Researcher: A tryptophan sits on a strand of the target, a bacterial TfoX N-terminal domain-containing protein, in a site rich in methionines. Our binder is a nanobody, and both chains are numbered sequentially.

Target sequence: MKRRKGCTEQKMFGGVCFMINGNMCVGPWKGSLIVRLAKEDHEKTQSLPHAKPMDITGRVMKGWARIEPAGISDDDDLKTWIDRAAKHARSLPAK

Starting nanobody: QVQLQESGGGLVQPGGSLRLSCAASGTTSIFDIVGWYRQAPGKERELVASIIFESFTLYAESVEGRFTISRDNVKNTLYLQMNSLKPEDTAMYYCRDYETDSWGQGTQVTVSS

Here is the predicted structure of the unmutated complex.
Amino acid sequence: MKRRKGCTEQKMFGGVCFMINGNMCVGPWKGSLIVRLAKEDHEKTQSLPHAKPMDITGRVMKGWARIEPAGISDDDDLKTWIDRAAKHARSLPAK
Amino acid sequence: QVQLQESGGGLVQPGGSLRLSCAASGTTSIFDIVGWYRQAPGKERELVASIIFESFTLYAESVEGRFTISRDNVKNTLYLQMNSLKPEDTAMYYCRDYETDSWGQGTQVTVSS
Repeated sequence: MKRRKGCTEQKMFGGVCFMINGNMCVGPWKGSLIVRLAKEDHEKTQSLPHAKPMDITGRVMKGWARIEPAGISDDDDLKTWIDRAAKHARSLPAK
Repeated sequence: QVQLQESGGGLVQPGGSLRLSCAASGTTSIFDIVGWYRQAPGKERELVASIIFESFTLYAESVEGRFTISRDNVKNTLYLQMNSLKPEDTAMYYCRDYETDSWGQGTQVTVSS
């Protein structure tokens, strides 16, 4: 299991979860990357390549996205998604 | 192979409280994304609450403010604290581990005067 960039605070059961100031940022899911972005950007995010709604719970979670493997197979693309999510997580109140 | 076992259901009066538990066995790799679902007679199974990774909780609108999902990673146990129970909350309650797509056998909650 590869160490995630910026994952400094906690490890989740069964994996490593990337968190900033106690707020979820990114997490791996069955080859995809779950990212948390601003609710206000939900439609903008869904217009990006390989971004799908985060709906594995049975409802769409506004602002969140599931990035398909093709969208993170390139290390630069993966870094871009992680950086985008980290910017949002830093904007949230610390937990 | 994950095995999930719910407990804590029962008969309770409106306004009462129950705490459901879901014990996991067979692996220590669950609980990245976990949740509680319920199914009333004649209805589709519906999401009640989820924990996504460590810190994000999600609730159905009908239970928000009344129910609290939590977990104990040391005991591999997921909880649902249910307060201010209503007859509409009557259902079989199931826990689910999304990684393995595993379900428990369910625990019945009945809210009746």

Modeller: That tryptophan is W29, touched by the binder's CDR1 and CDR3, while CDR2 lies against the methionines and a second target tryptophan, W64. All structures and outcomes here are computed, and no experiment confirms them.

Researcher: What does T28W/F56I do?

Modeller: Predicted binding is about unchanged, so the starting design stays. In CDR1, T28 grazes the target's F13, and tryptophan finds no lasting contact. In CDR2, isoleucine keeps F56's contact with target W64 but trades R36 and M61 for M24.

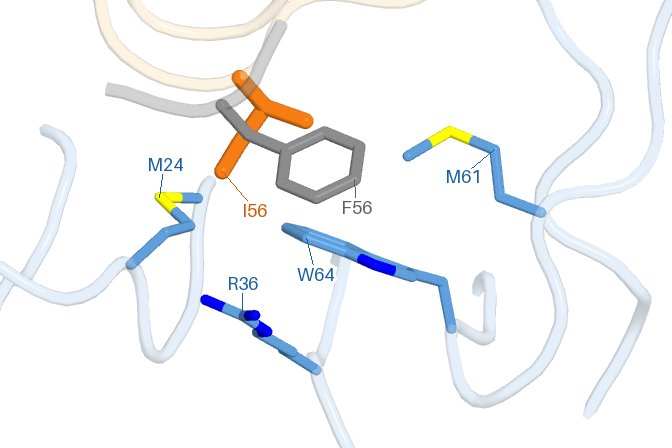
F56I with target M24, R36, M61 and W64, the old side chain gray, the new one orange and target residues blue. The close-ups each come from a single predicted structure, whose polar contacts are dashed; the description keeps to bonds found in a majority of the models.

Researcher: And D32S/L58D?

Modeller: Predicted affinity increases, making this the best design so far. In CDR2, L58 lies against target T57, R59 and M61, whereas aspartate forms a salt bridge with R59. In CDR1, D32 only skims the target's M12 to G15, while serine packs against W29. The charge pairing is a plausible cause, but either swap could contribute.

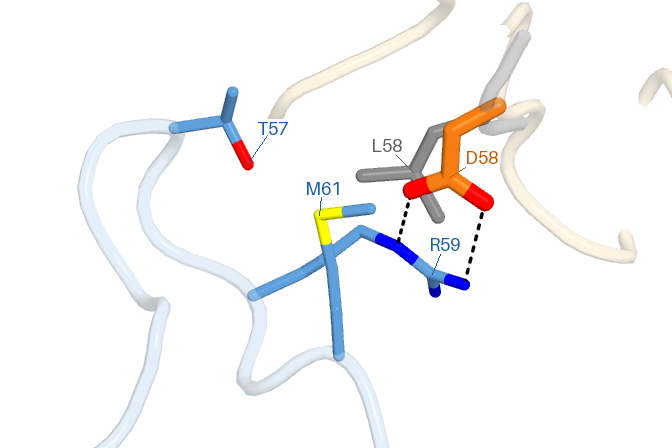
L58D with target T57, R59 and M61.

Researcher: How about I52R/F53Q in CDR2?

Modeller: It scores far below the best design so far and is dropped. I52 normally rests on target M54, M61 and W64, and F53 on M24, G27 and I34. The mutant has no reliable predicted placement, probably because charged and polar groups suit these greasy surfaces poorly.

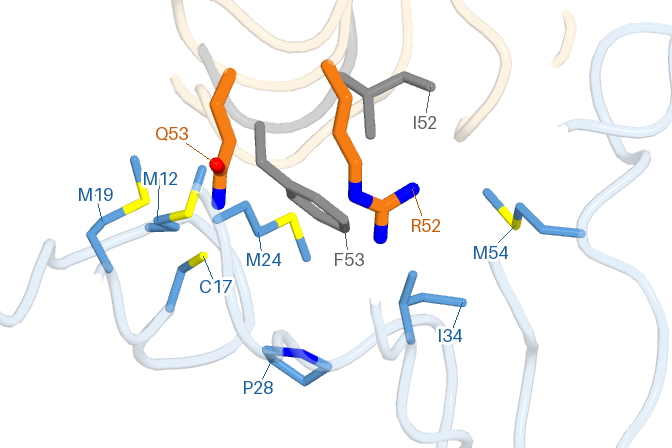
I52R/F53Q with target residues including M24, I34 and M54.

Researcher: What happens with F56D/Y98F?

Modeller: It scores about level and is not kept. Aspartate retains only target W64. In CDR3, phenylalanine covers target W29, I56 and T57 as Y98 does, though the backbone hydrogen bond to K30 goes, as does binder Y37's bond to T57. Neither the ring at 56 nor the hydroxyl at 98 seems essential here.

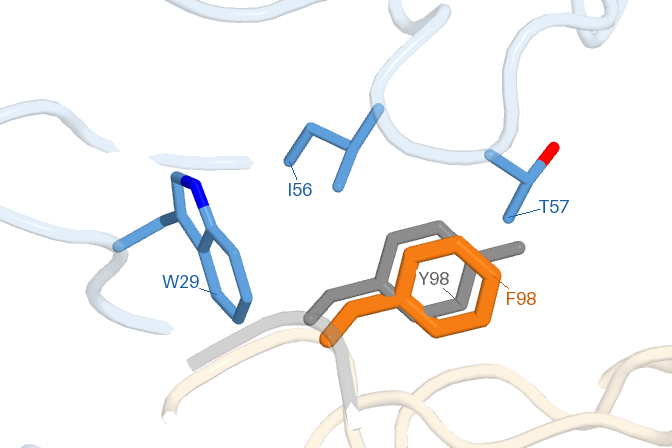
Y98F with target W29, I56 and T57.

Researcher: What about F53S/S55V?

Modeller: Predicted binding is weaker, so both swaps are discarded. Serine gives up F53's contacts with target M24, G27 and I34 and touches M12 instead. Valine loses S55's contact with M19 and just brushes K95. Serine is probably too small and polar to replace the ring, though valine may share the cost.

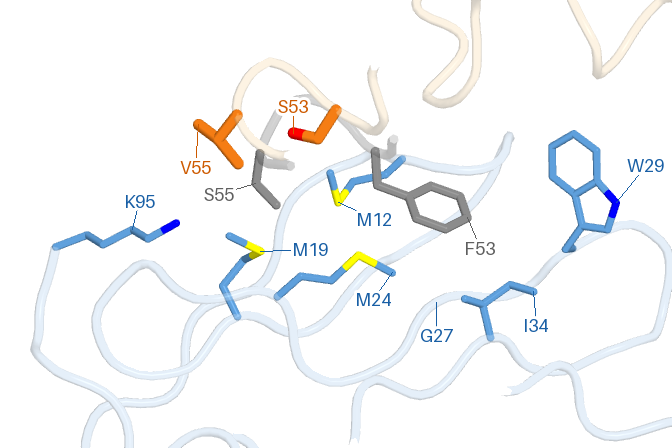
F53S/S55V with target residues including M12, M19, M24 and I34.

Researcher: And I52K/F56Y?

Modeller: Predicted affinity decreases, and the pair is set aside. Tyrosine keeps F56's partners and adds a hydrogen bond to target R36. Lysine holds M61 and reaches T57, but loses M54 and W64. I suspect the charge in a hydrophobic spot, although the swaps are not separated.

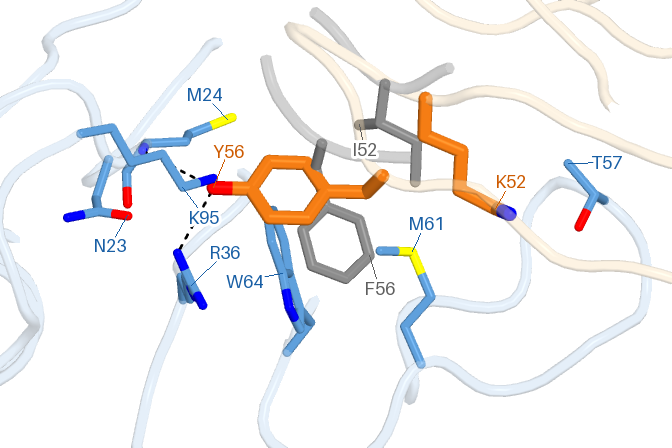
I52K/F56Y with target residues including R36, T57, M61 and W64.

Researcher: What does Y98R/E99K do in CDR3?

Modeller: Predicted binding hardly moves, so nothing carries forward. Arginine still lies on target W29 and I56, losing T57 but hydrogen bonding to I56's backbone. Lysine loses E99's packing on W29. Both keep their backbone bonds to K30, which may explain why even a charge reversal is tolerated.

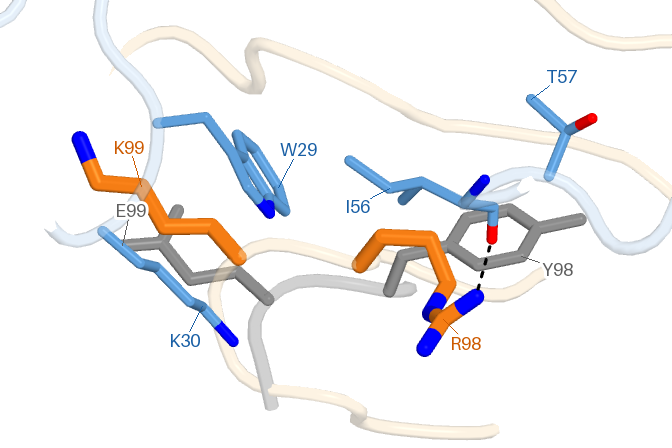
Y98R/E99K with target W29, K30, I56 and T57.

Researcher: How does F56Y/Y98N fare?

Modeller: It scores above the best design so far and replaces it. Tyrosine covers target R36, M61 and W64 just as phenylalanine does. The smaller asparagine keeps W29 and I56 but loses T57 and the bond to K30. These contacts don't explain the gain, though it does strengthen the suspicion that lysine is the problem in I52K/F56Y.

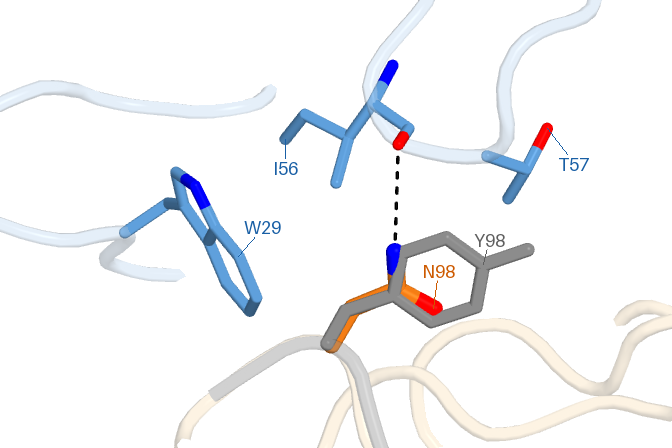
Y98N with target W29, I56 and T57.

Researcher: And I30F/E99Y?

Modeller: Predicted affinity is about the same, and neither swap is kept. In CDR1, I30 has a backbone hydrogen bond with target F13, while phenylalanine makes no consistent contact. Tyrosine at 99 keeps W29 and the backbone bond to K30, and exchanges packing on F13 for packing on K30.

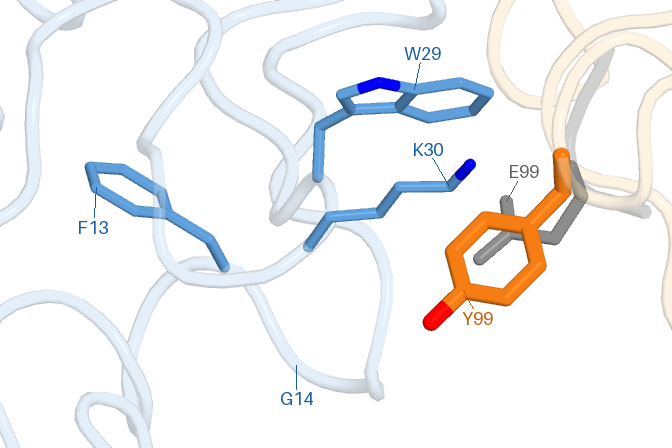
E99Y with target F13, G14, W29 and K30.

Researcher: What about S32E/F53L?

Modeller: This mutant scores below the best design so far and is dropped. Glutamate loses the hydrogen bond S32 now makes to target F13's backbone. Leucine leaves F53's patch of C17, M24, G27 and I34 for M19. Hydrophobicity alone may not replace a broad, flat ring, but the glutamate could also be responsible.

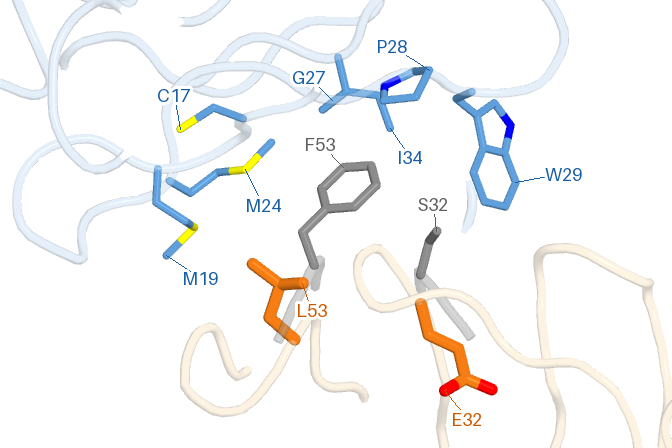
S32E/F53L with target residues including C17, M19, M24 and I34.

Researcher: And Y56W/Y59W in CDR2?

Modeller: Predicted binding is weaker, so both tyrosines stay. Tryptophan at 56 meets the same target R36, M61 and W64, and either residue at 59 only grazes target R59. The extra bulk finds no new partners, and the contacts leave the decline unexplained.

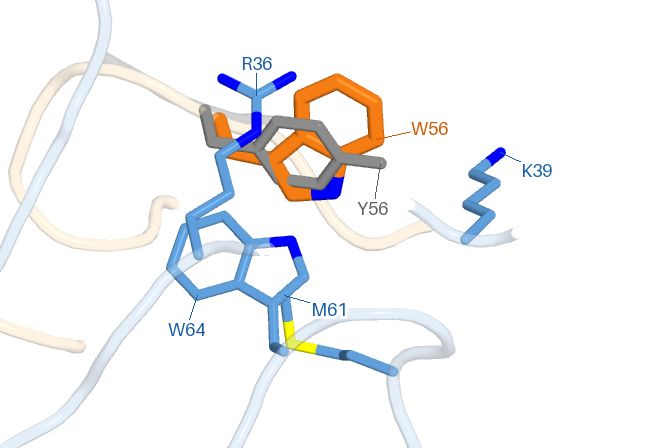
Y56W with target R36, K39, M61 and W64.

Researcher: What comes of F31I/E99D?

Modeller: It scores roughly level and is not adopted. In CDR1, F31 rests on target F13, whereas isoleucine just skims M12. Aspartate hydrogen bonds to W29 instead of packing against it, and keeps F13 and the backbone bond to K30. Small gains and losses may cancel.

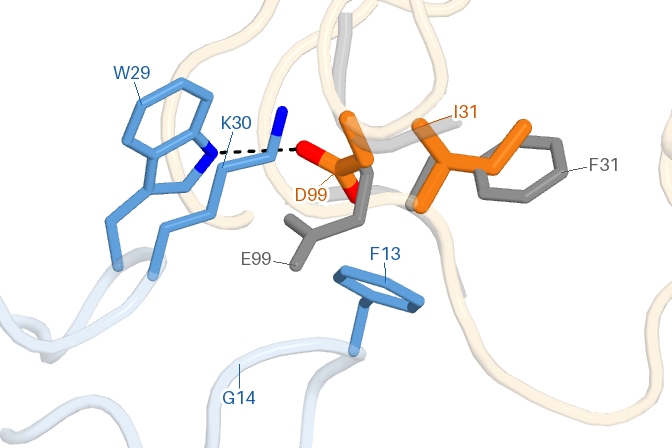
F31I/E99D with target F13, G14, W29 and K30.

Researcher: How about I30L/S50L?

Modeller: Predicted affinity decreases, and the mutant is discarded. Leucine at 30 loses the backbone bond with target F13. In CDR2, S50 hardly reaches target T57, while leucine presses on T57 and M61. Meanwhile binder L47, I52 and N98 lose contact with T57, M54 and W29 respectively, so the larger side chain may crowd the interface.

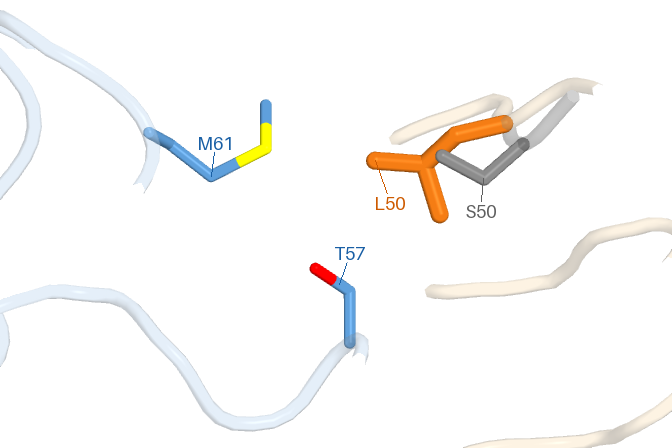
S50L with target T57 and M61.

Researcher: And E54T/Y56I in CDR2?

Modeller: Predicted binding is weaker, so neither is retained. Threonine preserves E54's hydrogen bond to target Q10 and its contact with M12, but packs less against Q10. Isoleucine again trades R36 and M61 for M24, and binder I52 loses W64. That thinner packing may matter, yet isoleucine at 56 is tolerated in T28W/F56I, so it cannot take the blame outright.

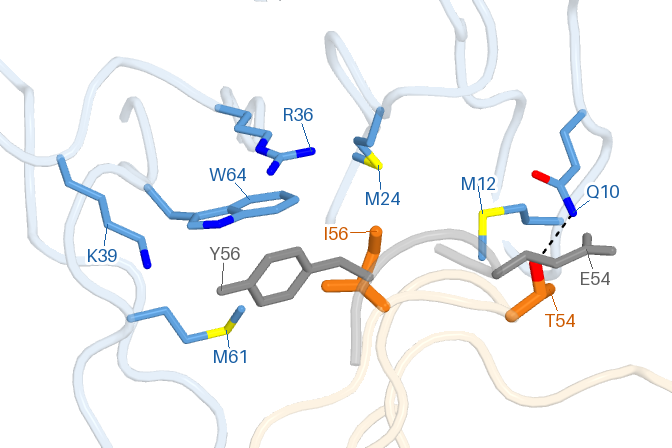
E54T/Y56I with target residues including Q10, M24, R36 and W64.

Researcher: What does I30R/E99Y do?

Modeller: Predicted binding is stronger, and this becomes the best design so far. Arginine loses the backbone bond with target F13 and only brushes Q10. Tyrosine again packs on W29 and K30, and binder F53 now reaches W29 too. Since I30F/E99Y scores level, arginine seems preferable to phenylalanine alongside Y99, though its own faint contact doesn't show why.

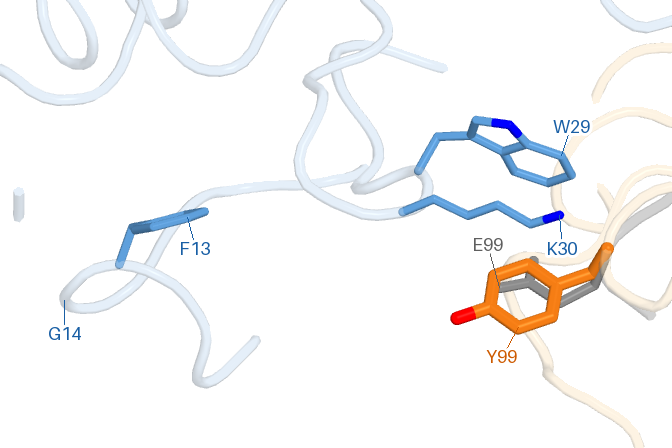
E99Y with target F13, G14, W29 and K30.

Researcher: And T28I/V34L in CDR1?

Modeller: Predicted affinity barely changes, and the swaps are left out. Neither position holds a contact with the target before or after, so added hydrophobic bulk has little to meet. Elsewhere, binder F31 gains target M12, while I52 loses M54 and F53 loses W29.

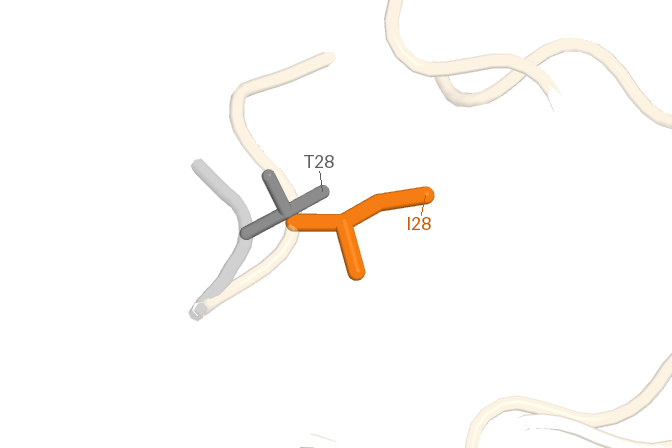
T28I, with no target residue near enough to be drawn.

Researcher: Which design is best overall?

Modeller: The one carrying I30R/D32S/F56Y/L58D/Y98N/E99Y. It scores far above the start, with moderate confidence in its predicted interface.

Final sequence: QVQLQESGGGLVQPGGSLRLSCAASGTTSRFSIVGWYRQAPGKERELVASIIFESYTDYAESVEGRFTISRDNVKNTLYLQMNSLKPEDTAMYYCRDNYTDSWGQGTQVTVSS

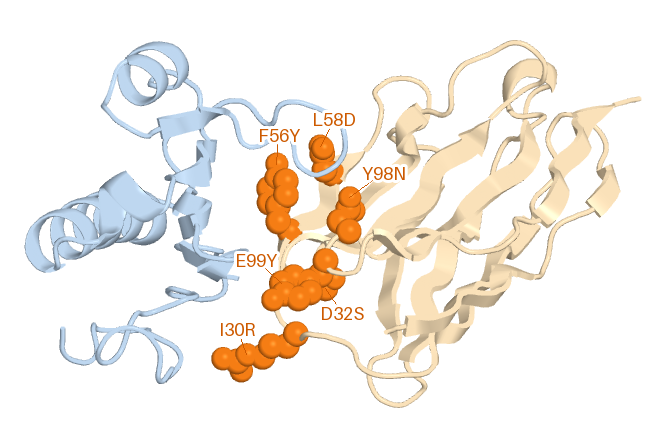
The whole final complex, target pale blue and binder pale orange, with side chains that differ from the start as orange spheres.

Researcher: So what does this target want from a binder?

Modeller: The predictions favor a hydrophobic CDR2 core, with I52 against target M54, M61 and W64, and F53's ring against M24, G27, W29 and I34. Beside it, they favor tyrosine at 56 over target R36, M61 and W64, although that position is more forgiving, and aspartate at 58 to pair with R59. Binder I33, N98 and Y99 surround target W29, with 98 and 99 accepting varied side chains and the backbone of 99 bonding to K30. Framework Y37 and L47 hold target T57, and the best design has arginine at 30 and serine at 32.

They disfavor positive charge at 52, loss of the ring at 53, and extra bulk at 50 or at 56 and 59 together. Each of these preferences is inferred from paired swaps.